# Recognition of an Ilyobacter hydrolase by a minibinder

The target was a hydrolase from Ilyobacter, or possibly one domain of it: MIIAIDFDGTIVESAFPKIGKIKANAERVIKRLFGEGHKIIIWTCRPINNKGLDEMKKWLKENDIPYHKINENIDGIGMTTSNKVCADVYIDDMDVHCMEKGVDWYHIEEIFENTGVFRLKFPKPSRS

The starting minibinder was: QRLYAVEIQPRRIGDDDYLFEAVFYFDDGSTIKKEGMTESEADRFRDFINREGEKAGYDFSYEEVLRLIETFENQ

Backbone model:
């Protein structure tokens, strides 16, 4: 599965042009998705021309957030030359469903558990 | 010491390069790690753990996990 994830307001709290605090559970859930073999695209409005994108790339590496692509399609999908990044799922604080409460990574993880996105079937103990 | 959770996690080895590791968590706080898997190996290991977990009712000791890993590596 290909998952496109925004940065500001989604992985980190909104503080653009600065980088905000990492949101609760974001690192853990993203690592879990990556470890399950899903493809991660960081899909961001951070500009190229004032090094905002480069600053984000450095931050992602320093904070051990894994990804496959930034603002680009995954290789070999056989699709599209349009400006839209092609993904199966989009996680963004600008989604209409996030307008009241923002991005909740614990709830996102629960949705992925309930929809079979996590493939490792070993049962967890009681939820923390 | 009984196994209560397993995770497969990425480990960055370059700008765009990752290996994968499985971490087995036991109820006494100890862990076992299987490191250095390629993506293909991690996929096969996930399927293996799912099959063995189903057979064993998801109940493993520390020594049983060591044997699971050895069994996988000898295939």
């Amino acid at each position: 599965m290909i998952i496109a994830i925004d940065f500001d307001g989604t992985i980190v709290e909104s503080a653009f042009p600065k980088i905000g605090k990492i949101k609760a559970n974001a690192e853990r859930v993203i690592k879990r998705l990556f470890g399950e073999g899903h493809k991660i695209i960081i899909w961001t409005c951070r500009p190229i021309n004032n090094k905002g994108l480069d600053e984000m790339k450095k931050w992602l590496k320093e904070n051990d957030i894994p990804y496959h692509k930034i603002n680009e399609n995954i290789d070999g999908i056989g699709m599209t030359t349009s400006n839209k990044v092609c993904a199966d799922v989009y996680i963004d604080d600008m989604d209409v469903h996030c307008m009241e409460k923002g991005v909740d990574w614990y709830h996102i993880e629960e949705i992925f558990e309930n929809t079979g996105v996590f493939r490792l079937k070993f049962p967890k103990p009681s939820r923390s | 010491q009984r196994l209560y959770a397993v995770e497969i996690q990425p480990r960055r080895i370059g700008d765009d390069d990752y290996l994968f590791e499985a971490v087995f968590y036991f109820d006494d706080g100890s862990t076992i790690k299987k490191e250095g898997m390629t993506e293909s190996e991690a996929d096969r290991f996930r399927d293996f753990i799912n099959r063995e977990g189903e057979k064993a009712g998801y109940d493993f000791s520390y020594e049983e996990v060591l044997r699971l890993i050895e069994t996988f590596e000898n295939q």

All structures and binding outcomes described here were predicted by computation, and none was measured.

## The loop at position 58 and the first two strands

The first design carried R51E and Y58L. Binder Arg51 had no lasting target contact, while Tyr58, in a loop, lay against target Lys121 and Pro123. The result was predicted to bind about as tightly as the starting design, which remained the reference. Leu58 and binder Ile49 now met target Phe122, perhaps offsetting the lost packing.

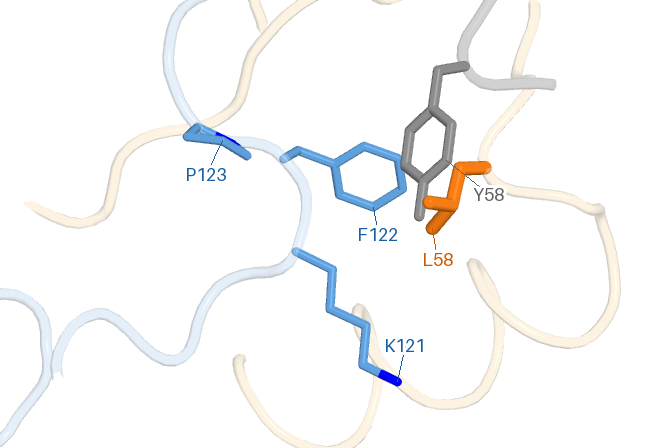
Y58L, with the old side chain in gray, the new in orange, and target Lys121, Phe122 and Pro123 in blue. Dashes in these pictures mark polar contacts in a single prediction; the text goes by what most predictions agree on, which may be fewer bonds.

P10N and F20T changed two binder strands. Pro10 had rested on target Lys31, Phe34 and Pro66, and Phe20 on target Phe34 and Gly35. Predicted affinity was far lower than the reference's. No reliable binding mode emerged, plausibly because polar side chains suited this largely nonpolar patch poorly.

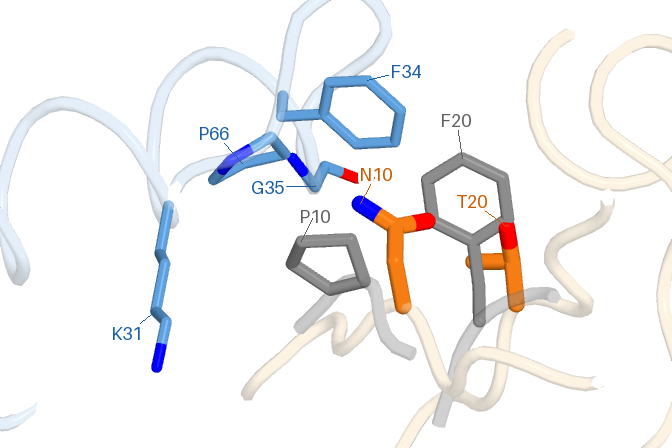
P10N and F20T beside target Lys31, Phe34, Gly35 and Pro66.

Y18K came with the loop substitution Y58F. Binder Tyr18, on the second strand, had contacted target Phe34 and Pro66 and hydrogen-bonded to the backbone of target Tyr67. According to the prediction, the pair made the binder far worse at holding the target. Its placement became uncertain, with the exchange of a ring for a charged chain the likelier cause.

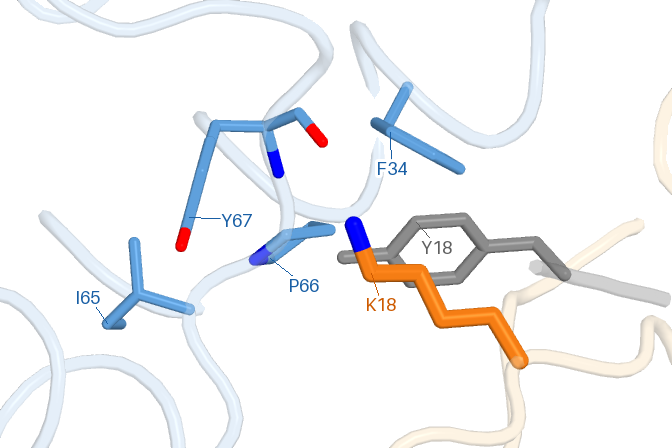
Y18K beside target Phe34, Pro66 and Tyr67.

Y18M replaced the same tyrosine, alongside E7D at a first-strand residue that had grazed target Leu120. With these made, binding was expected to be far poorer. The complex could not be modelled with confidence, suggesting that a flexible nonpolar chain was no substitute for the ring.

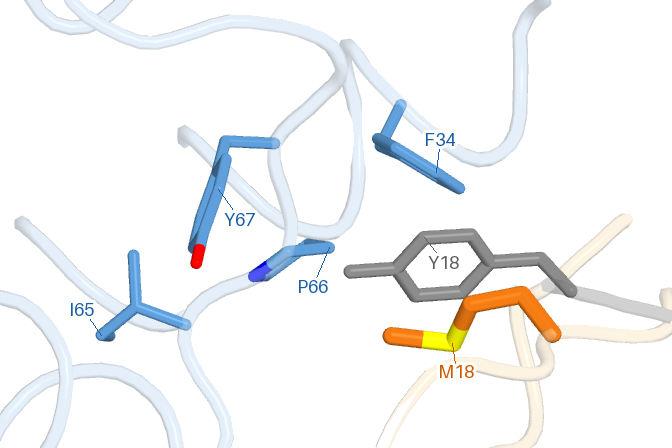
Y18M beside target Phe34, Pro66 and Tyr67.

E7I altered that glutamate again, and D43P a first-helix residue with no stable target partner. The resulting binder was computed to be about as tight as the reference. Ile7 reached target Arg32 and Pro125, and binder Ala5 and Tyr25 also met the target's C-terminal tail. Binder Arg46, however, lost its hydrogen bond to target Gly35 and its packing with Glu36, so gains and losses may have cancelled.

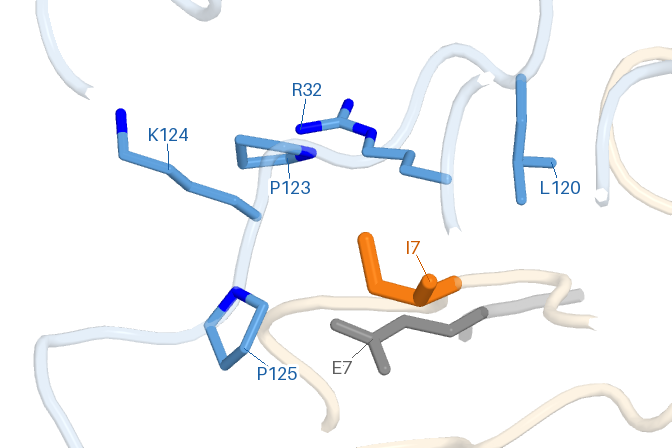
E7I beside target Arg32, Leu120 and Pro125.

V6I and F20Y enlarged binder Val6, which touched target Leu120, and binder Phe20, which covered target Phe34 and Gly35. Modelled affinity was similar to that of the reference, which was retained. Both residues kept their partners, so an extra methyl and hydroxyl appeared tolerable.

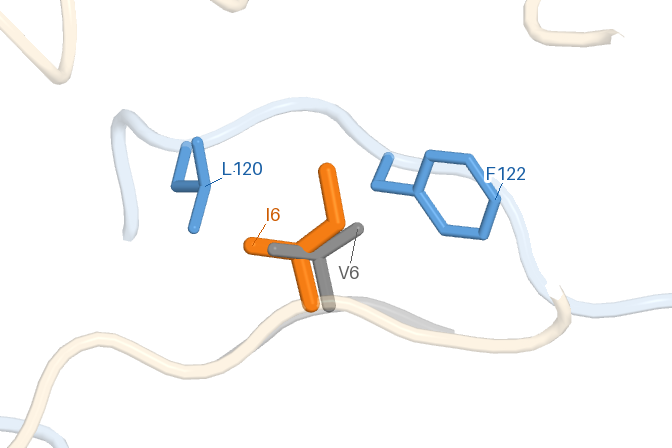
V6I beside target Leu120 and Phe122.

## The first helix and the patch around target Phe34

R46Q was paired with Y58A, which removed the ring beside target Lys121 and Pro123. Binder Arg46, on the first helix, had lain against target Glu36, Arg119 and Leu120, with a salt bridge to Glu36 and a hydrogen bond to the Gly35 backbone. The prediction made this binder better at holding the target, and it became the reference. Gln46 kept the packing without those polar bonds, binder Asp43 and Asp47 formed salt bridges with target Arg119, and binder Ala58 and Ile49 met target Phe122. Removing a positive charge may have let Arg119 approach the aspartates, although neither substitution was tested alone.

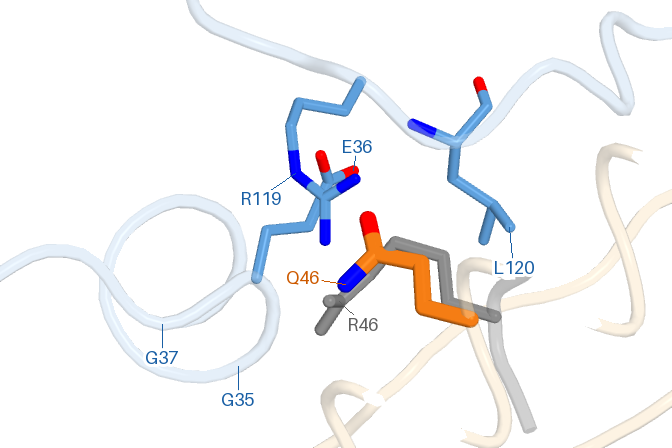
R46Q beside target Gly35, Glu36, Arg119 and Leu120.

P10E replaced the binder proline facing target Phe34, and D15E lengthened a loop residue salt-bridged to target Lys61. If both were made, binding was expected to be far poorer. No dependable arrangement was found. Since D15E conserved its charge, a carboxylate against nonpolar surface seemed the greater liability.

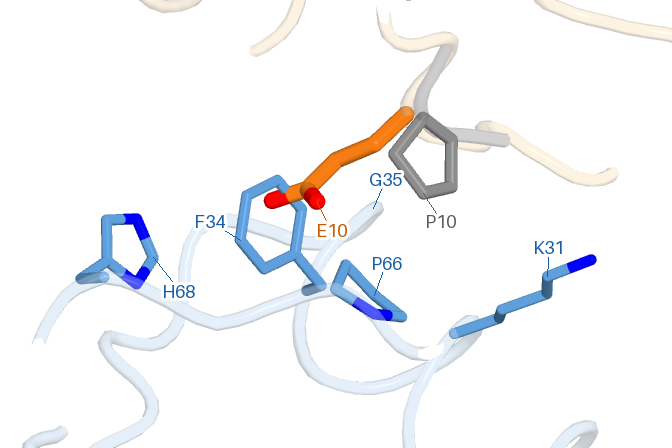
P10E, overlaid on the reference, beside target Lys31, Phe34 and Pro66.

P10H changed the same proline, while E39I removed a first-helix salt bridge to target Lys39. This combination gave a far looser predicted binder than the reference. Without a trustworthy complex, poor histidine fit could not be distinguished from loss of the ion pair.

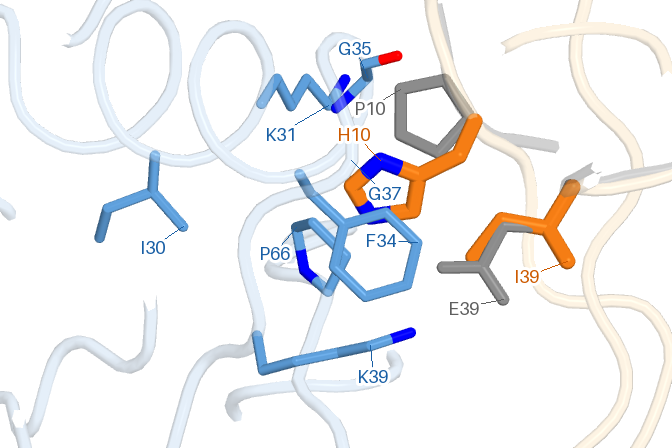
P10H and E39I, overlaid on the reference, beside target Lys31, Phe34, Lys39 and Pro66.

T31V altered a third-strand residue lacking steady target contact, and Q46R restored arginine beside target Glu36, Arg119 and Leu120. Against the reference, computed affinity was lower. Arg46 made backbone hydrogen bonds and regained its salt bridge, but sat near the like charge of target Arg119, and binder Ile49 lost target Phe122. Repulsion plausibly outweighed the added bonds.

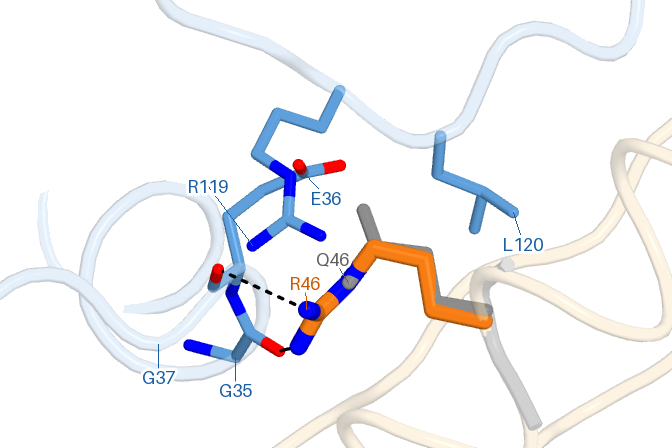
Q46R beside target Gly35, Glu36, Arg119 and Leu120.

Y4N and P10W both fell on the first strand, where Tyr4 had skimmed target Pro123 to Pro125 and Pro10 faced target Lys31, Phe34 and Pro66. According to the prediction, they made the binder worse at holding the target. Yet Trp10 kept those partners and hydrogen-bonded to the Lys31 backbone, while binder Glu39 and Gln46 gained hydrogen bonds to target His68 and Gly35, respectively. The contacts did not explain the decline.

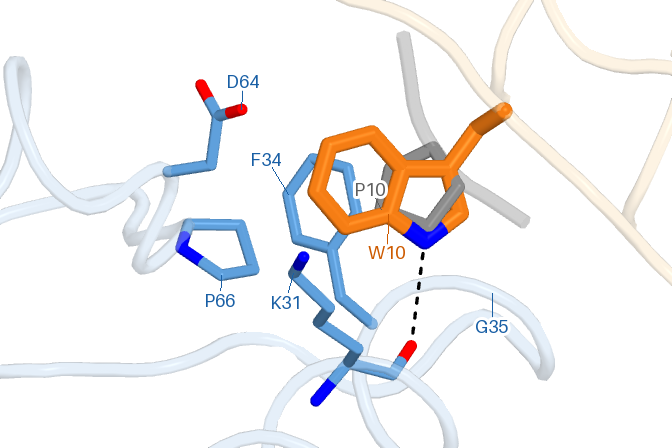
P10W beside target Lys31, Phe34 and Pro66.

I8A shortened a first-strand residue lying over target Gly35, and P10D placed an acid opposite target Phe34 and Pro66. With both in place, binding was expected to be far poorer. The binder could not be positioned reliably, perhaps because nonpolar cover was lost just where a charge had to shed water.

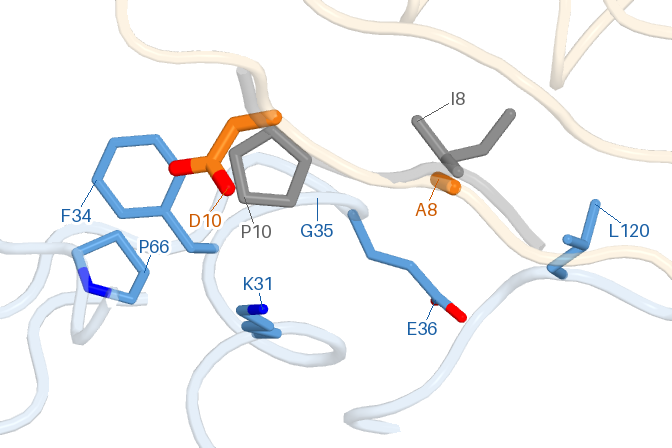
P10D and I8A, overlaid on the reference, beside target Lys31, Phe34, Gly35 and Pro66.

Y4H changed the tyrosine at the edge of the target's tail, and Q46W the glutamine against target Glu36, Arg119 and Leu120. The resulting binder was modelled as far looser than the reference. Its orientation was unresolved; the bulky indole may have crowded the site, though Y4H could have contributed.

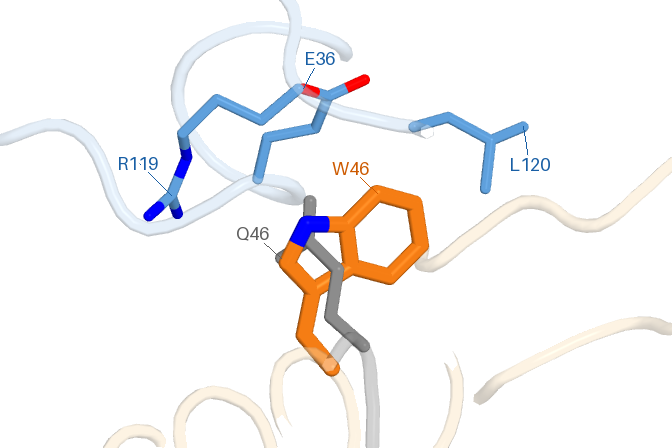
Q46W beside target Glu36, Arg119 and Leu120.

## The aromatic residues of the second strand

Y18I and F20Y altered both binder rings adjoining target Phe34, the first also touching target Pro66 and the second Gly35. Predicted affinity fell far below the reference's, and no convincing complex emerged. Because F20Y had been tolerated earlier, suspicion fell on isoleucine, which lacks a broad, flat face.

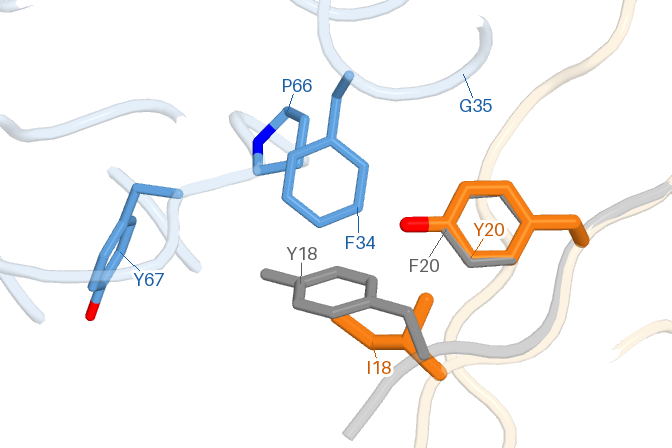
Y18I and F20Y, overlaid on the reference, beside target Phe34, Gly35, Pro66 and Tyr67.

Y18A cut that tyrosine back to a methyl group, while A5S changed a first-strand residue brushing target Phe122 and Lys124. The prediction left this binder far worse at holding the target. Like every design lacking Tyr18, it had no well-defined placement, consistent with the ring serving as an anchor.

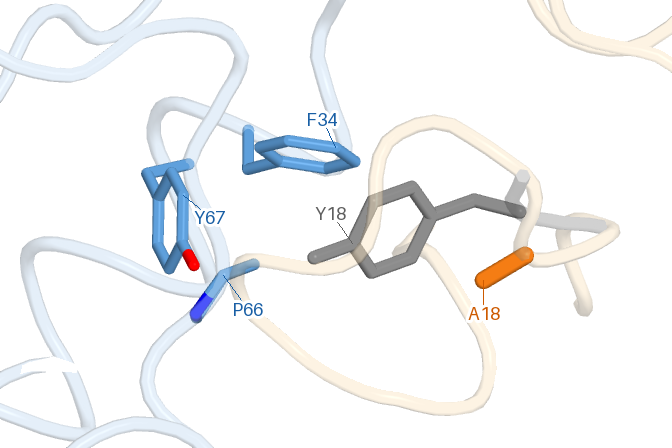
Y18A, overlaid on the reference, beside target Phe34, Pro66 and Tyr67.

## The first strand and the target's tail

A5M enlarged the same lightly engaged alanine, and Q9L replaced a first-strand glutamine without a persistent target partner. Once these were made, binding was expected to be better, and the design became the reference. Met5 only grazed target Pro123, and Leu9 target Gly35, so the contacts offered little explanation.

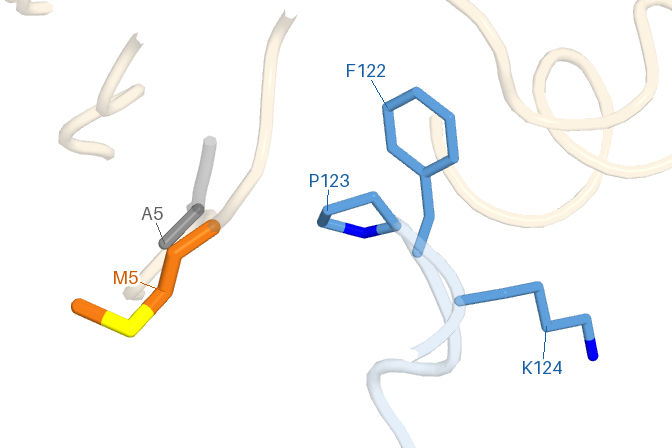
A5M beside target Phe122, Pro123 and Lys124.

P10W was tried again opposite target Phe34, now with F60W at a loop residue that leaned on target Phe122. This pair yielded a far looser predicted binder than the reference. Unlike the earlier Trp10 design, it had no credible binding geometry, hinting that the larger ring at position 60 added a penalty, although the backgrounds also differed.

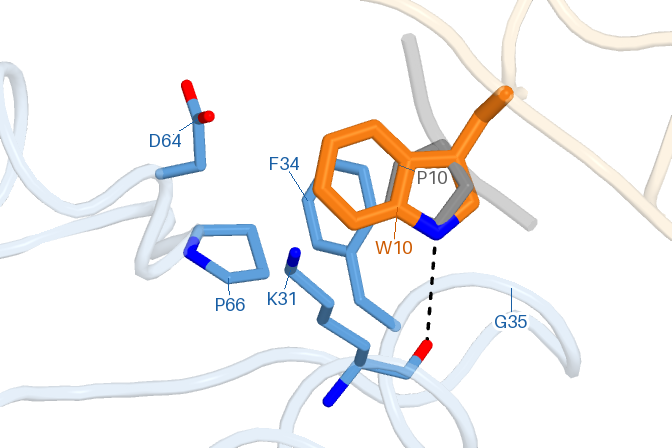
P10W beside target Lys31, Phe34, Gly35 and Pro66.

M5A restored alanine near target Pro123, and V6A trimmed a valine contacting target Leu120, Phe122 and Pro123. Computed affinity was higher, making this design the reference. Ala6 retained only Phe122, but binder Phe24 and Leu68 now also met that ring, and binder Leu9 reached target Lys31. The smaller side chain may have let Phe122 settle among the binder's nonpolar residues, though V6A was not tested separately.

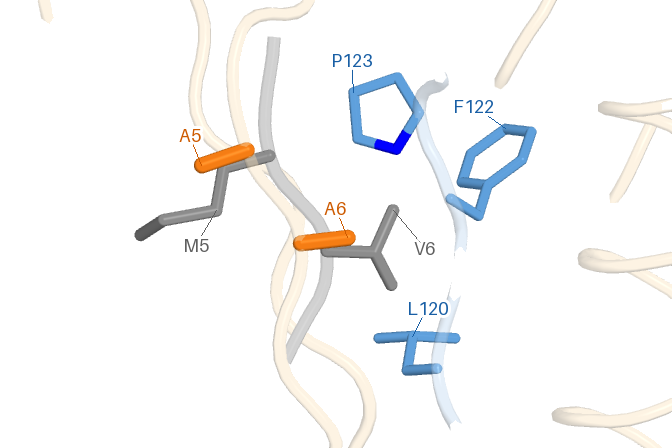
V6A and M5A beside target Leu120, Phe122 and Pro123.

L9V shortened the leucine on target Lys31, and R12E reversed the charge of binder Arg12, which had lain along target Lys61 and hydrogen-bonded to the backbone of target Ile65. According to the prediction, the binder became far worse at holding the target. Val9 lost steady contact, Glu12 scarcely reached Lys61 despite its opposite charge, and binder Phe24 and Leu68 parted from target Phe122. New contacts with target Pro123 and Pro125 apparently did not compensate. A carboxylate cannot donate arginine's hydrogen bond, which may explain part of the loss.

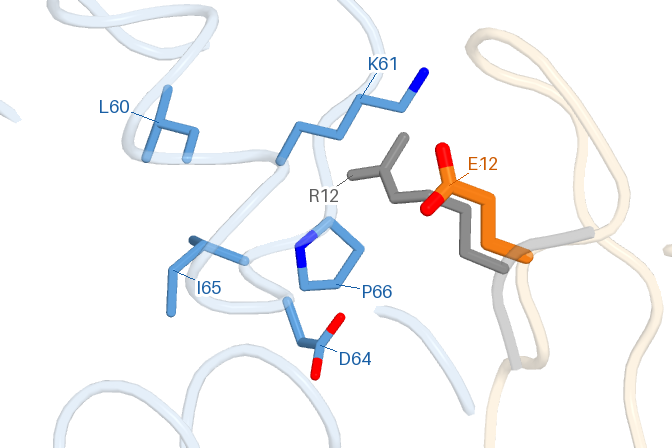
R12E beside target Lys61, Asp64 and Ile65.

## The interface as a whole

The best design carried V6A, Q9L, R46Q and Y58A. Its interface was modelled with confidence, and it was predicted to bind far better than the start.

Its sequence was: QRLYAAEILPRRIGDDDYLFEAVFYFDDGSTIKKEGMTESEADRFQDFINREGEKAGADFSYEEVLRLIETFENQ

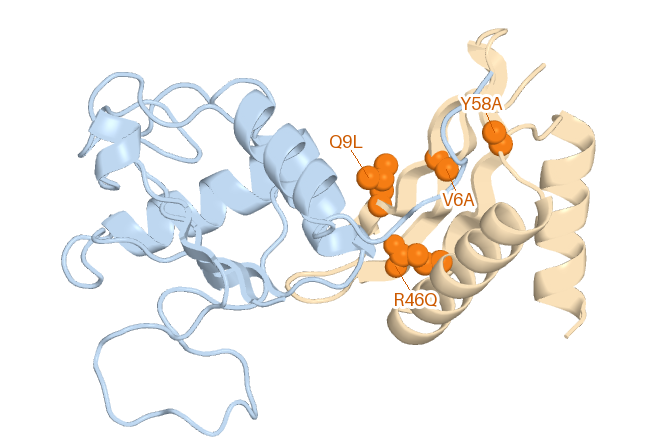
The final complex, with the target pale blue, the binder pale orange, and side chains differing from the start as orange spheres.

The predictions favored a binder that engaged two nonpolar regions. Around target Phe34, Gly35 and Pro66, they favored compact Pro10, aromatic Tyr18 and a ring at position 20, flanked by aliphatic Ile8 and Leu9. At the rim, the best design kept binder Arg12 bonded to the target backbone, and binder Asp15 and Glu39 paired with target Lys61 and Lys39.

Along the target's tail, they favored small side chains at binder positions 6 and 58, with binder Phe24, Ile49, Phe60 and Leu68 surrounding target Phe122. Binder Asn50 held the tail's backbone, and neutral Gln46 suited the neighborhood of target Arg119. Although substitutions were always paired, the predictions argued against replacing binder Pro10 or Tyr18, reversing the charge at position 12, placing arginine or tryptophan at 46, or enlarging the ring at 60.